Researcher: The target is a bacterial DUF192 domain-containing protein. Its site combines a partly hydrophobic helix with neighbouring strands and loops.

The target sequence is: MPKITITNQHEANITEVELANTATLRLQGLLGRKALTMQQGLLILPCNSVHTFGMKFPIDVVYLNKKNQVIKIVNALKPTRMSGCLRASKVLELASGSAQINSIKKGDTLSW

The starting 91-residue minibinder is: MSPELRKLAVRFGEELDKRGEHNPPIGDALLMALHEKFSVEALLKNFDKLLDIHDEIMDAVKDKGDLDQDEMMAVFEKLKDAAVKVVEENN

The two are predicted to dock like this:
């Protein structure tokens, strides 16, 4: 799975983001992982919802529209939960706390 | 996830992609929940009906936009209940 670097219009720099753009990759998601580092993430597209069934750790969930603008952030989504933003076209999953540490905020435009 | 269920889930997600749906993870959760009660064979027998039920329920909430976690769980429970009924009636 290729890795990309995600930046915002400020100083955010998340260097180990994997791209999940096929049904197989989206199904795999983060399953089987023990944790994420603050530099790791998963960019899922097309996507407007997530679930954490089968996961063992919380994640930050960043919802993006078609213009790659952040329209919703869910901090520390716990295992065995479901979240959605039905106007989103992409989802970025990060380590819990990573959105705050990287200063990713609603209204930001993300690039990669 | 068993190899058979994984193959079914990938196929389900691929069909949702063709339909322009942007919520494949909900479909995966649905199939995992159904597999607790039904065999992969029973799910495959009802594959097209399960796609139709998924689309019907997700289309009903598609334009609401910003559902909270409780609202998303309620949508999923509604989807699960409808799908269980379909498989029971046709299995």
């Amino acid at each position: 799975m290729p890795k990309i670097t995600i930046t915002n219009q400020h100083e955010a720099n998340i260097t180990e983001v994997e791209l999940a753009n096929t049904a197989t990759l989206r199904l795999q998601g983060l399953l089987g992982r023990k944790a994420l580092t603050m530099q790791q993430g998963l960019l899922i597209l097309p996507c407007n919802s997530v679930h954490t069934f089968g996961m063992k750790f919380p994640i930050d969930v960043v919802y993006l529209n078609k213009k790659n603008q952040v329209i919703k952030i869910v901090n520390a989504l716990k295992p065995t939960r479901m979240s959605g933003c039905l106007r989103a076209s992409k989802v970025l999953e990060l380590a819990s706390g990573s959105a705050q540490i990287n200063s990713i905020k609603k209204g930001d435009t993300l690039s990669w | 996830m068993s190899p058979e269920l994984r193959k079914l889930a990938v196929r389900f997600g691929e069909e949702l992609d063709k339909r322009g749906e942007h919520n494949p993870p909900i479909g995966d959760a649905l199939l995992m929940a159904l597999h607790e009660k039904f065999s992969v064979e029973a799910l495959l027998k009802n594959f097209d009906k399960l796609l139709d039920i998924h689309d019907e329920i997700m289309d009903a909430v598609k334009d609401k936009g910003d559902l909270d976690q409780d609202e998303m769980m309620a949508v999923f429970e509604k989807l699960k209940d409808a799908a269980v009924k379909v498989v029971e009636e046709n299995n």

How do they meet?

Modeller: Binder helices 1 and 2 lie against the helix carrying target R26 and L27. The loop between them meets target P46 and N48, while helices 3 and 4 and their connecting loop cover target M82 to L86. All structures, and all gains or losses in binding, are computed rather than measured. Residues belong to the binder unless I call them the target's.

Researcher: With the starting design as the baseline, what do G13V and K62I do?

Modeller: The mutant ranks about the same, so the baseline stays. The branched side chains turn glancing contacts with target A23 and L86 into packing, without a net benefit.

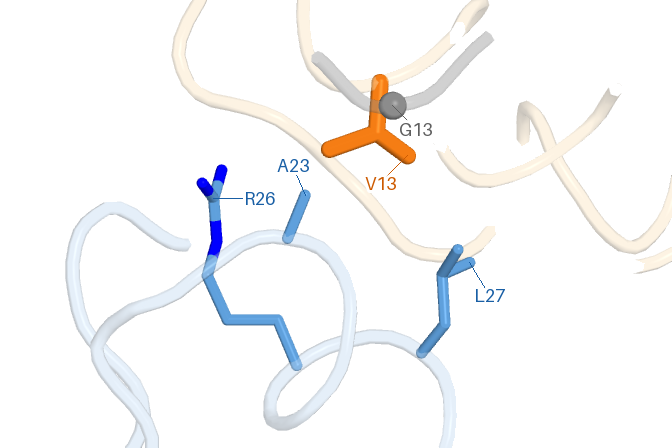
G13V beside target A23, R26 and L27, with the old side chain gray, the new orange and target residues blue. Only one of the repeated predictions is pictured each time, with dashes for its possible hydrogen bonds; the text goes by what most predictions agree on, which may be fewer bonds.

Researcher: And G13V with M72Y?

Modeller: The predicted effect is neutral. V13 again meets target A23, and tyrosine adds target S49 to methionine's contacts. Losing the salt bridge from D66 to target K72 may offset those gains.

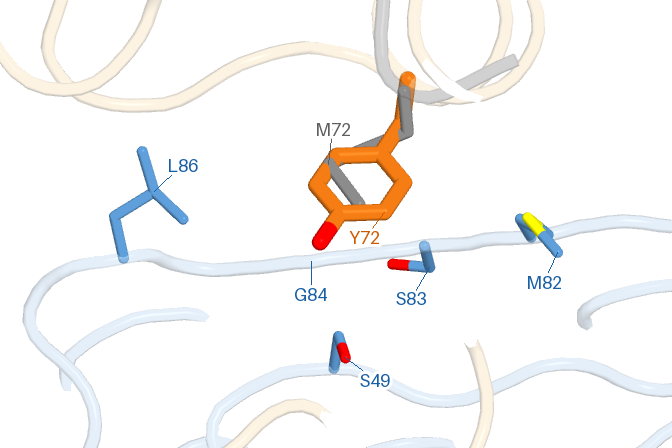
M72Y with target S49, M82, S83 and G84.

Researcher: What about A9L, I26M and A29G?

Modeller: Together they are predicted to be harmless, but no improvement. L9 still touches target L27, M26 keeps target M82 but loses target S49, and glycine gives up alanine's packing against target H51 and F53.

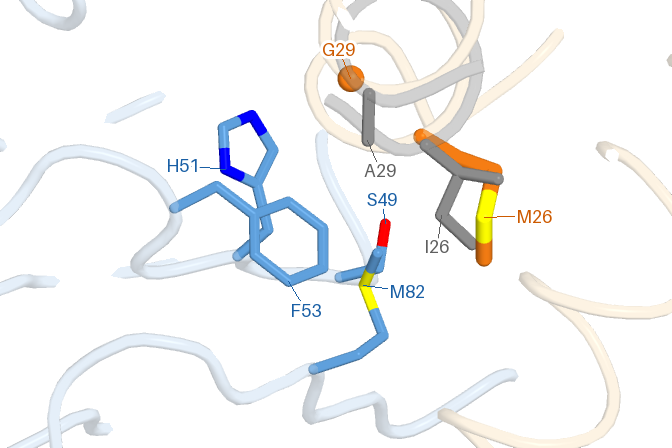
I26M and A29G with target S49, H51, F53 and M82.

Researcher: D17N with M32V?

Modeller: That mutant ranks far lower and cannot be placed reliably on the target. Neutral asparagine cannot keep D17's salt bridge to target R26, a plausible cause, although M32, at the edge of target H51, changes too.

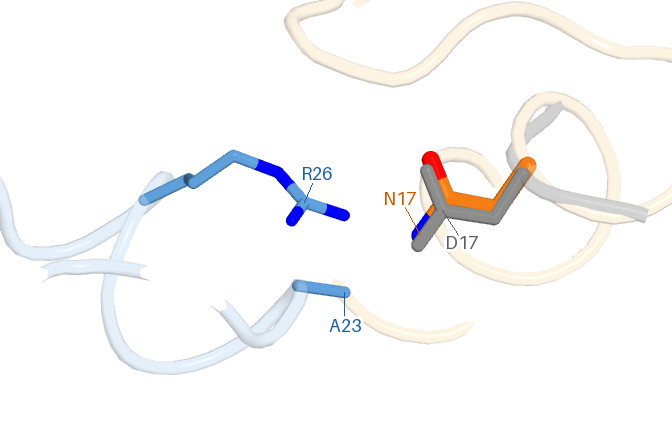
D17N overlaid on the earlier design's pose, near target A23 and R26.

Researcher: How do V10L, D28L and G65W fare?

Modeller: Predicted affinity decreases sharply, and the binding geometry is uncertain. In the baseline, V10 and D28 face the target helix, while G65 hydrogen-bonds to target L86, backbone to backbone. That loop may need glycine's flexibility.

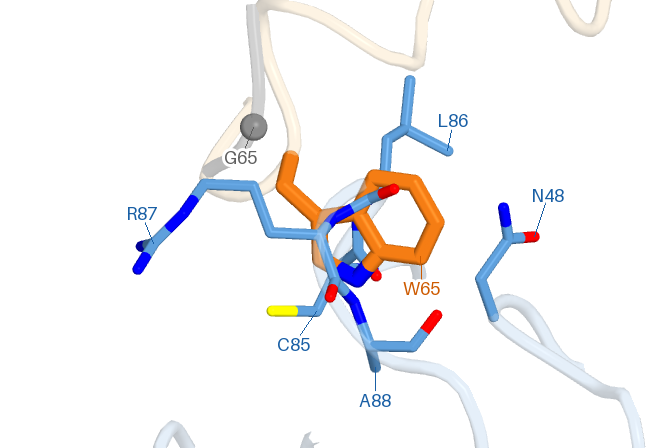
G65W overlaid on the earlier design's pose, near target C85, L86 and R87.

Researcher: What happens with H22K and P24S?

Modeller: The modelled interface improves greatly, and this becomes the baseline. Histidine touches target P46; lysine also reaches target C47, N48 and S89, and its backbone hydrogen-bonds to that of target N48. In helix 2, serine replaces proline's packing with a hydrogen bond to target R26. Either substitution, or both, could be responsible.

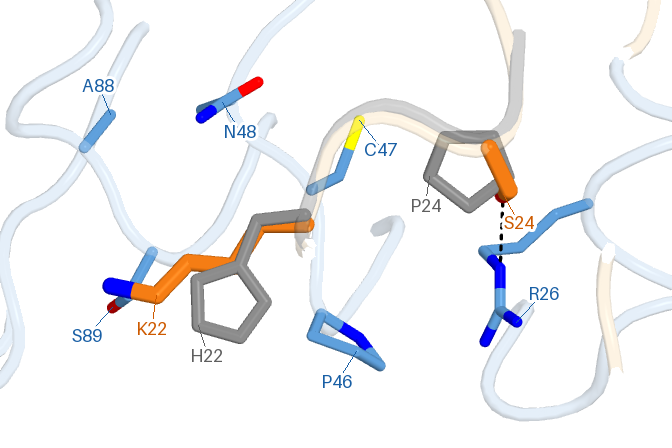
H22K and P24S with target R26, P46, C47, N48 and S89.

Researcher: From there, K62A and D66W?

Modeller: The predicted effect is strongly negative. Position 62 stays peripheral. Tryptophan lies against target K72 and C85 but cannot pair with the lysine's charge as aspartate does, which may contribute.

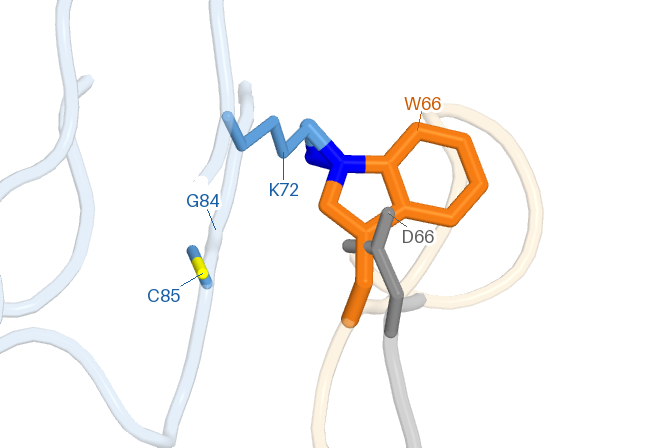
D66W with target K72, G84 and C85.

Researcher: And M72F with F76P, in helix 4?

Modeller: The mutant ranks far lower, with no trustworthy placement. Both original residues cover target M82, and proline probably disrupts the helix that presents them.

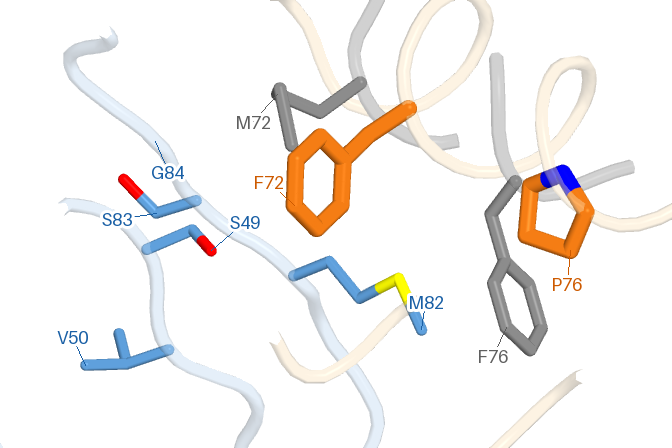
M72F and F76P with target S49, M82 and G84.

Researcher: What of V10L, N23E and I26V?

Modeller: The modelled interface deteriorates badly. E23 forms a salt bridge to target R26 while D17 loses its own, suggesting competition for the arginine. The smaller V26 loses target S49, and L10 shifts from target T24 to target A23 and L27.

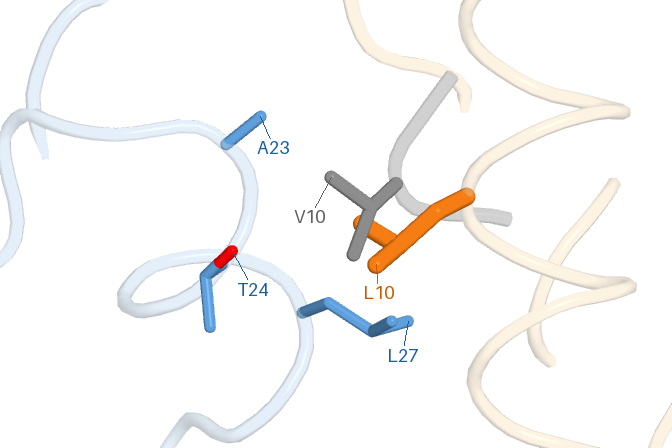
V10L with target A23, T24 and L27.

Researcher: E21S and M58F?

Modeller: Predicted affinity increases, and both are carried forward. M58, in helix 3, has no steady target contact, whereas phenylalanine reaches target L86. Position 21 only grazes target P46 either way, so the added hydrophobic packing is the likelier, though unisolated, cause.

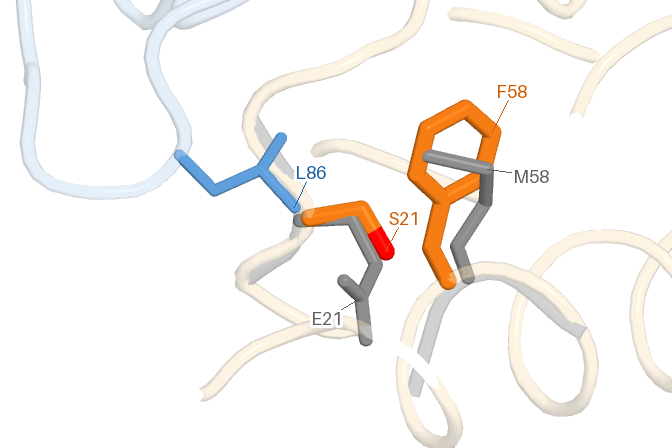
M58F and E21S with target L86.

Researcher: How about V10L, I26E and G65L?

Modeller: They are predicted to be very harmful. L10 adds target L27. E26 hydrogen-bonds to target S49 but loses target V50 and puts a charge beside hydrophobic target M82, probably at a cost. L65 touches target R87 but forfeits the backbone bond to target L86.

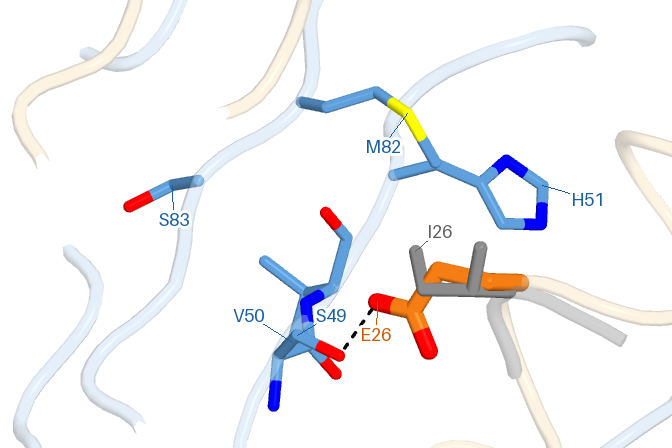
I26E with target S49, V50 and M82.

Researcher: And K22F with D28F?

Modeller: Predicted affinity is essentially unchanged, so neither is kept. F22 reproduces lysine's contacts, backbone bond included, suggesting that charge is not essential there. F28 extends from target L27 to target A23 and R26.

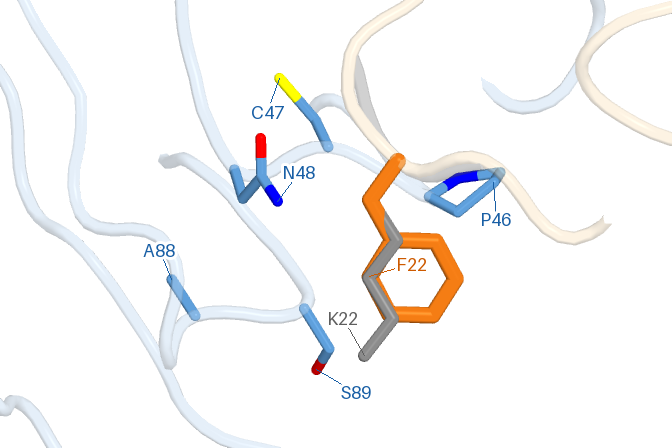
K22F with target P46, C47, N48 and S89.

Researcher: What do K22N, S24A and V61A do?

Modeller: This mutant ranks lower, perhaps because each smaller side chain gives something up. N22 keeps the backbone bond but loses target P46 and S89, A24 lacks the hydroxyl for bonding to target R26, and A61 scarcely reaches target L86.

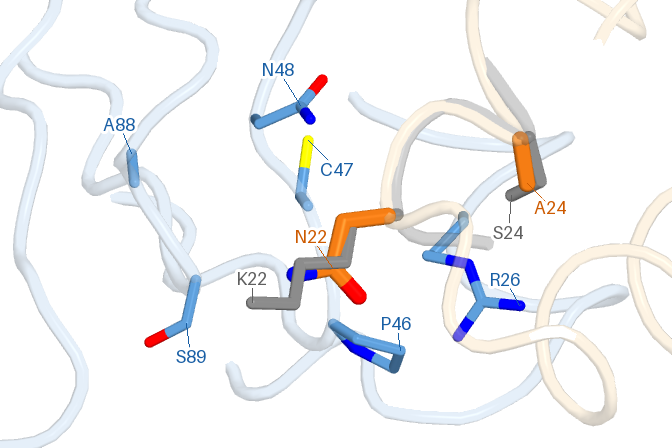
K22N and S24A with target R26, P46, N48 and S89.

Researcher: V10L, D17E and K22N?

Modeller: Predicted affinity decreases steeply. L10 gains packing and E17 retains the salt bridge, but N22 loses target S89 and S24 loses its bond to target R26. Larger helix 1 side chains may displace the binder, though the contacts only partly explain such a drop.

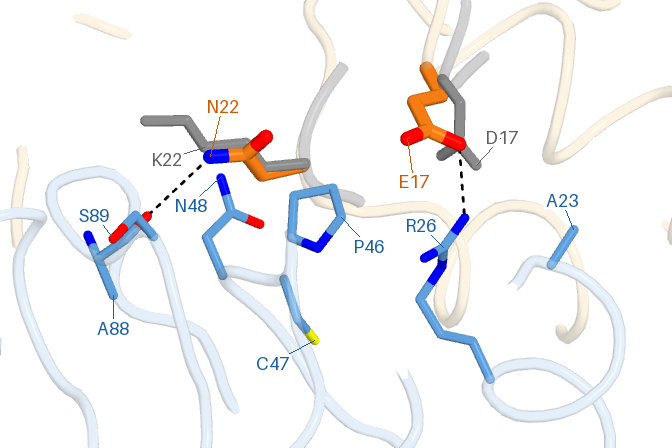
K22N and D17E with target R26, P46, N48 and S89.

Researcher: What about M1W, V10Y and S21I?

Modeller: The mutant ranks far below the baseline. Tryptophan adds target L31 and a hydrogen bond to target L27's backbone, but Y10 and I21 find no steady partner. Probably more important, D17's salt bridge and K22's backbone bond both disappear.

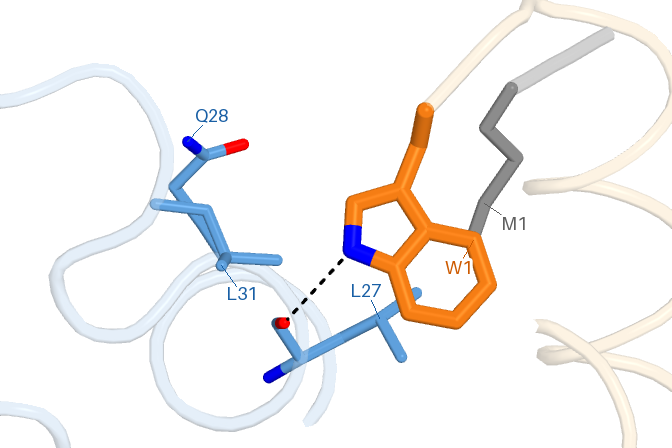
M1W with target L27, Q28 and L31.

Researcher: And E14M, P25Q and D28F?

Modeller: The predicted effect is positive, making this the baseline. Position 14 stays marginal, Q25 trades target C47 for target I44, and F28 spreads across target R26, L27 and L30, a patch that plausibly suits an aromatic ring. N23 gains hydrogen bonds to target N48 and S49, while F58 leaves target L86. D28F brings no gain alongside K22F, so it cannot simply take the credit.

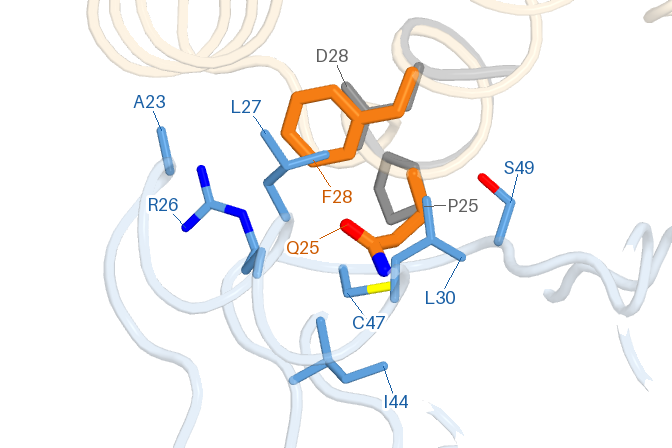
P25Q and D28F with target R26, L27, L30, I44 and C47.

Researcher: How do D17E and K22R fare?

Modeller: The modelled interface deteriorates, although both charges are conserved. E17 keeps the salt bridge, and R22 leaves target P46 while bonding to the backbone of target L86 and A88. N23 loses its hydrogen bonds, which may outweigh that gain.

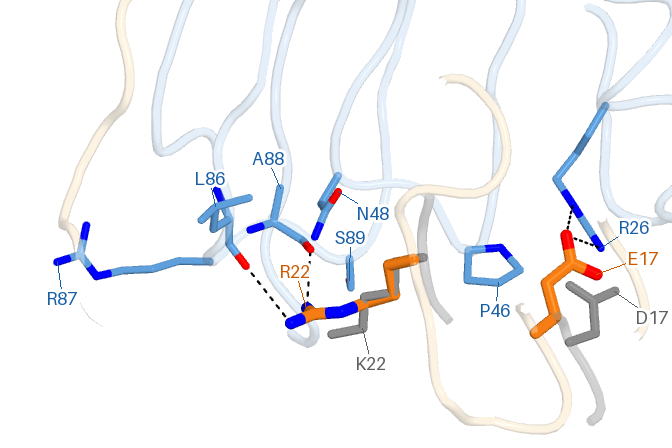
K22R and D17E with target R26, P46, N48, L86 and A88.

Researcher: D66W with M72T?

Modeller: The pair is predicted to be harmful. W66 exchanges the salt bridge to target K72 for contact with target C85, and T72 hydrogen-bonds to target G84's backbone instead of packing there. N23's bonds vanish again, so the cost may be spread across the interface.

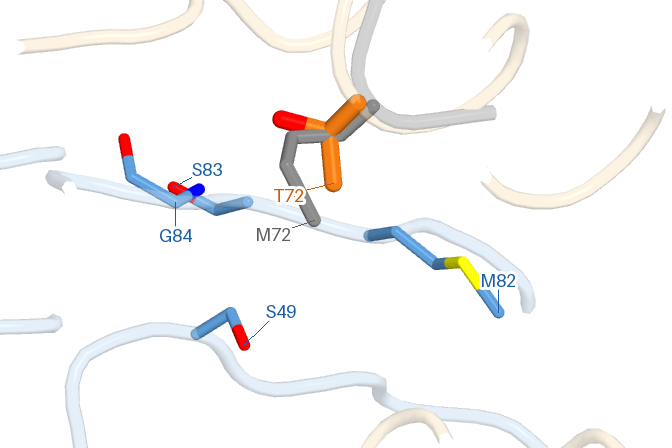
M72T with target M82, S83 and G84.

Researcher: Which design is best overall?

Modeller: The one carrying E14M, E21S, H22K, P24S, P25Q, D28F and M58F. It ranks far higher than the start, and its interface is confidently predicted.

Its sequence is: MSPELRKLAVRFGMELDKRGSKNSQIGFALLMALHEKFSVEALLKNFDKLLDIHDEIFDAVKDKGDLDQDEMMAVFEKLKDAAVKVVEENN

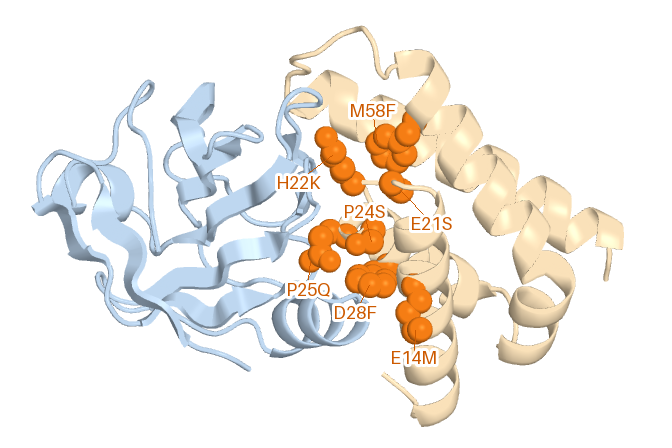
The final complex, with the target pale blue, the binder pale orange and side chains that differ from the start as orange spheres.

Researcher: So what does this target want from a binder?

Modeller: The predictions favor polar anchors surrounded by hydrophobic packing. Aspartate at 17 and serine at 24 hold target R26. Position 22 makes a backbone bond to target N48, with lysine or phenylalanine spanning target P46 and S89, and N23 adds hydrogen bonds beside it. G65 bonds to target L86's backbone, and D66 pairs with target K72.

For packing, they favor nonpolar side chains: M1, A9 and F28 around target L27, I26 on target S49 to H51, V61 and L67 on target L86, and M72, M73 and F76 around target M82.

They disfavor replacing D17, enlarging V10 or G65, asparagine or arginine at 22, glutamate or valine at 26, tryptophan at 66 and proline at 76. Each warning is inferred from combined substitutions. Overall, extra contact seldom appears to repay the loss of a polar anchor.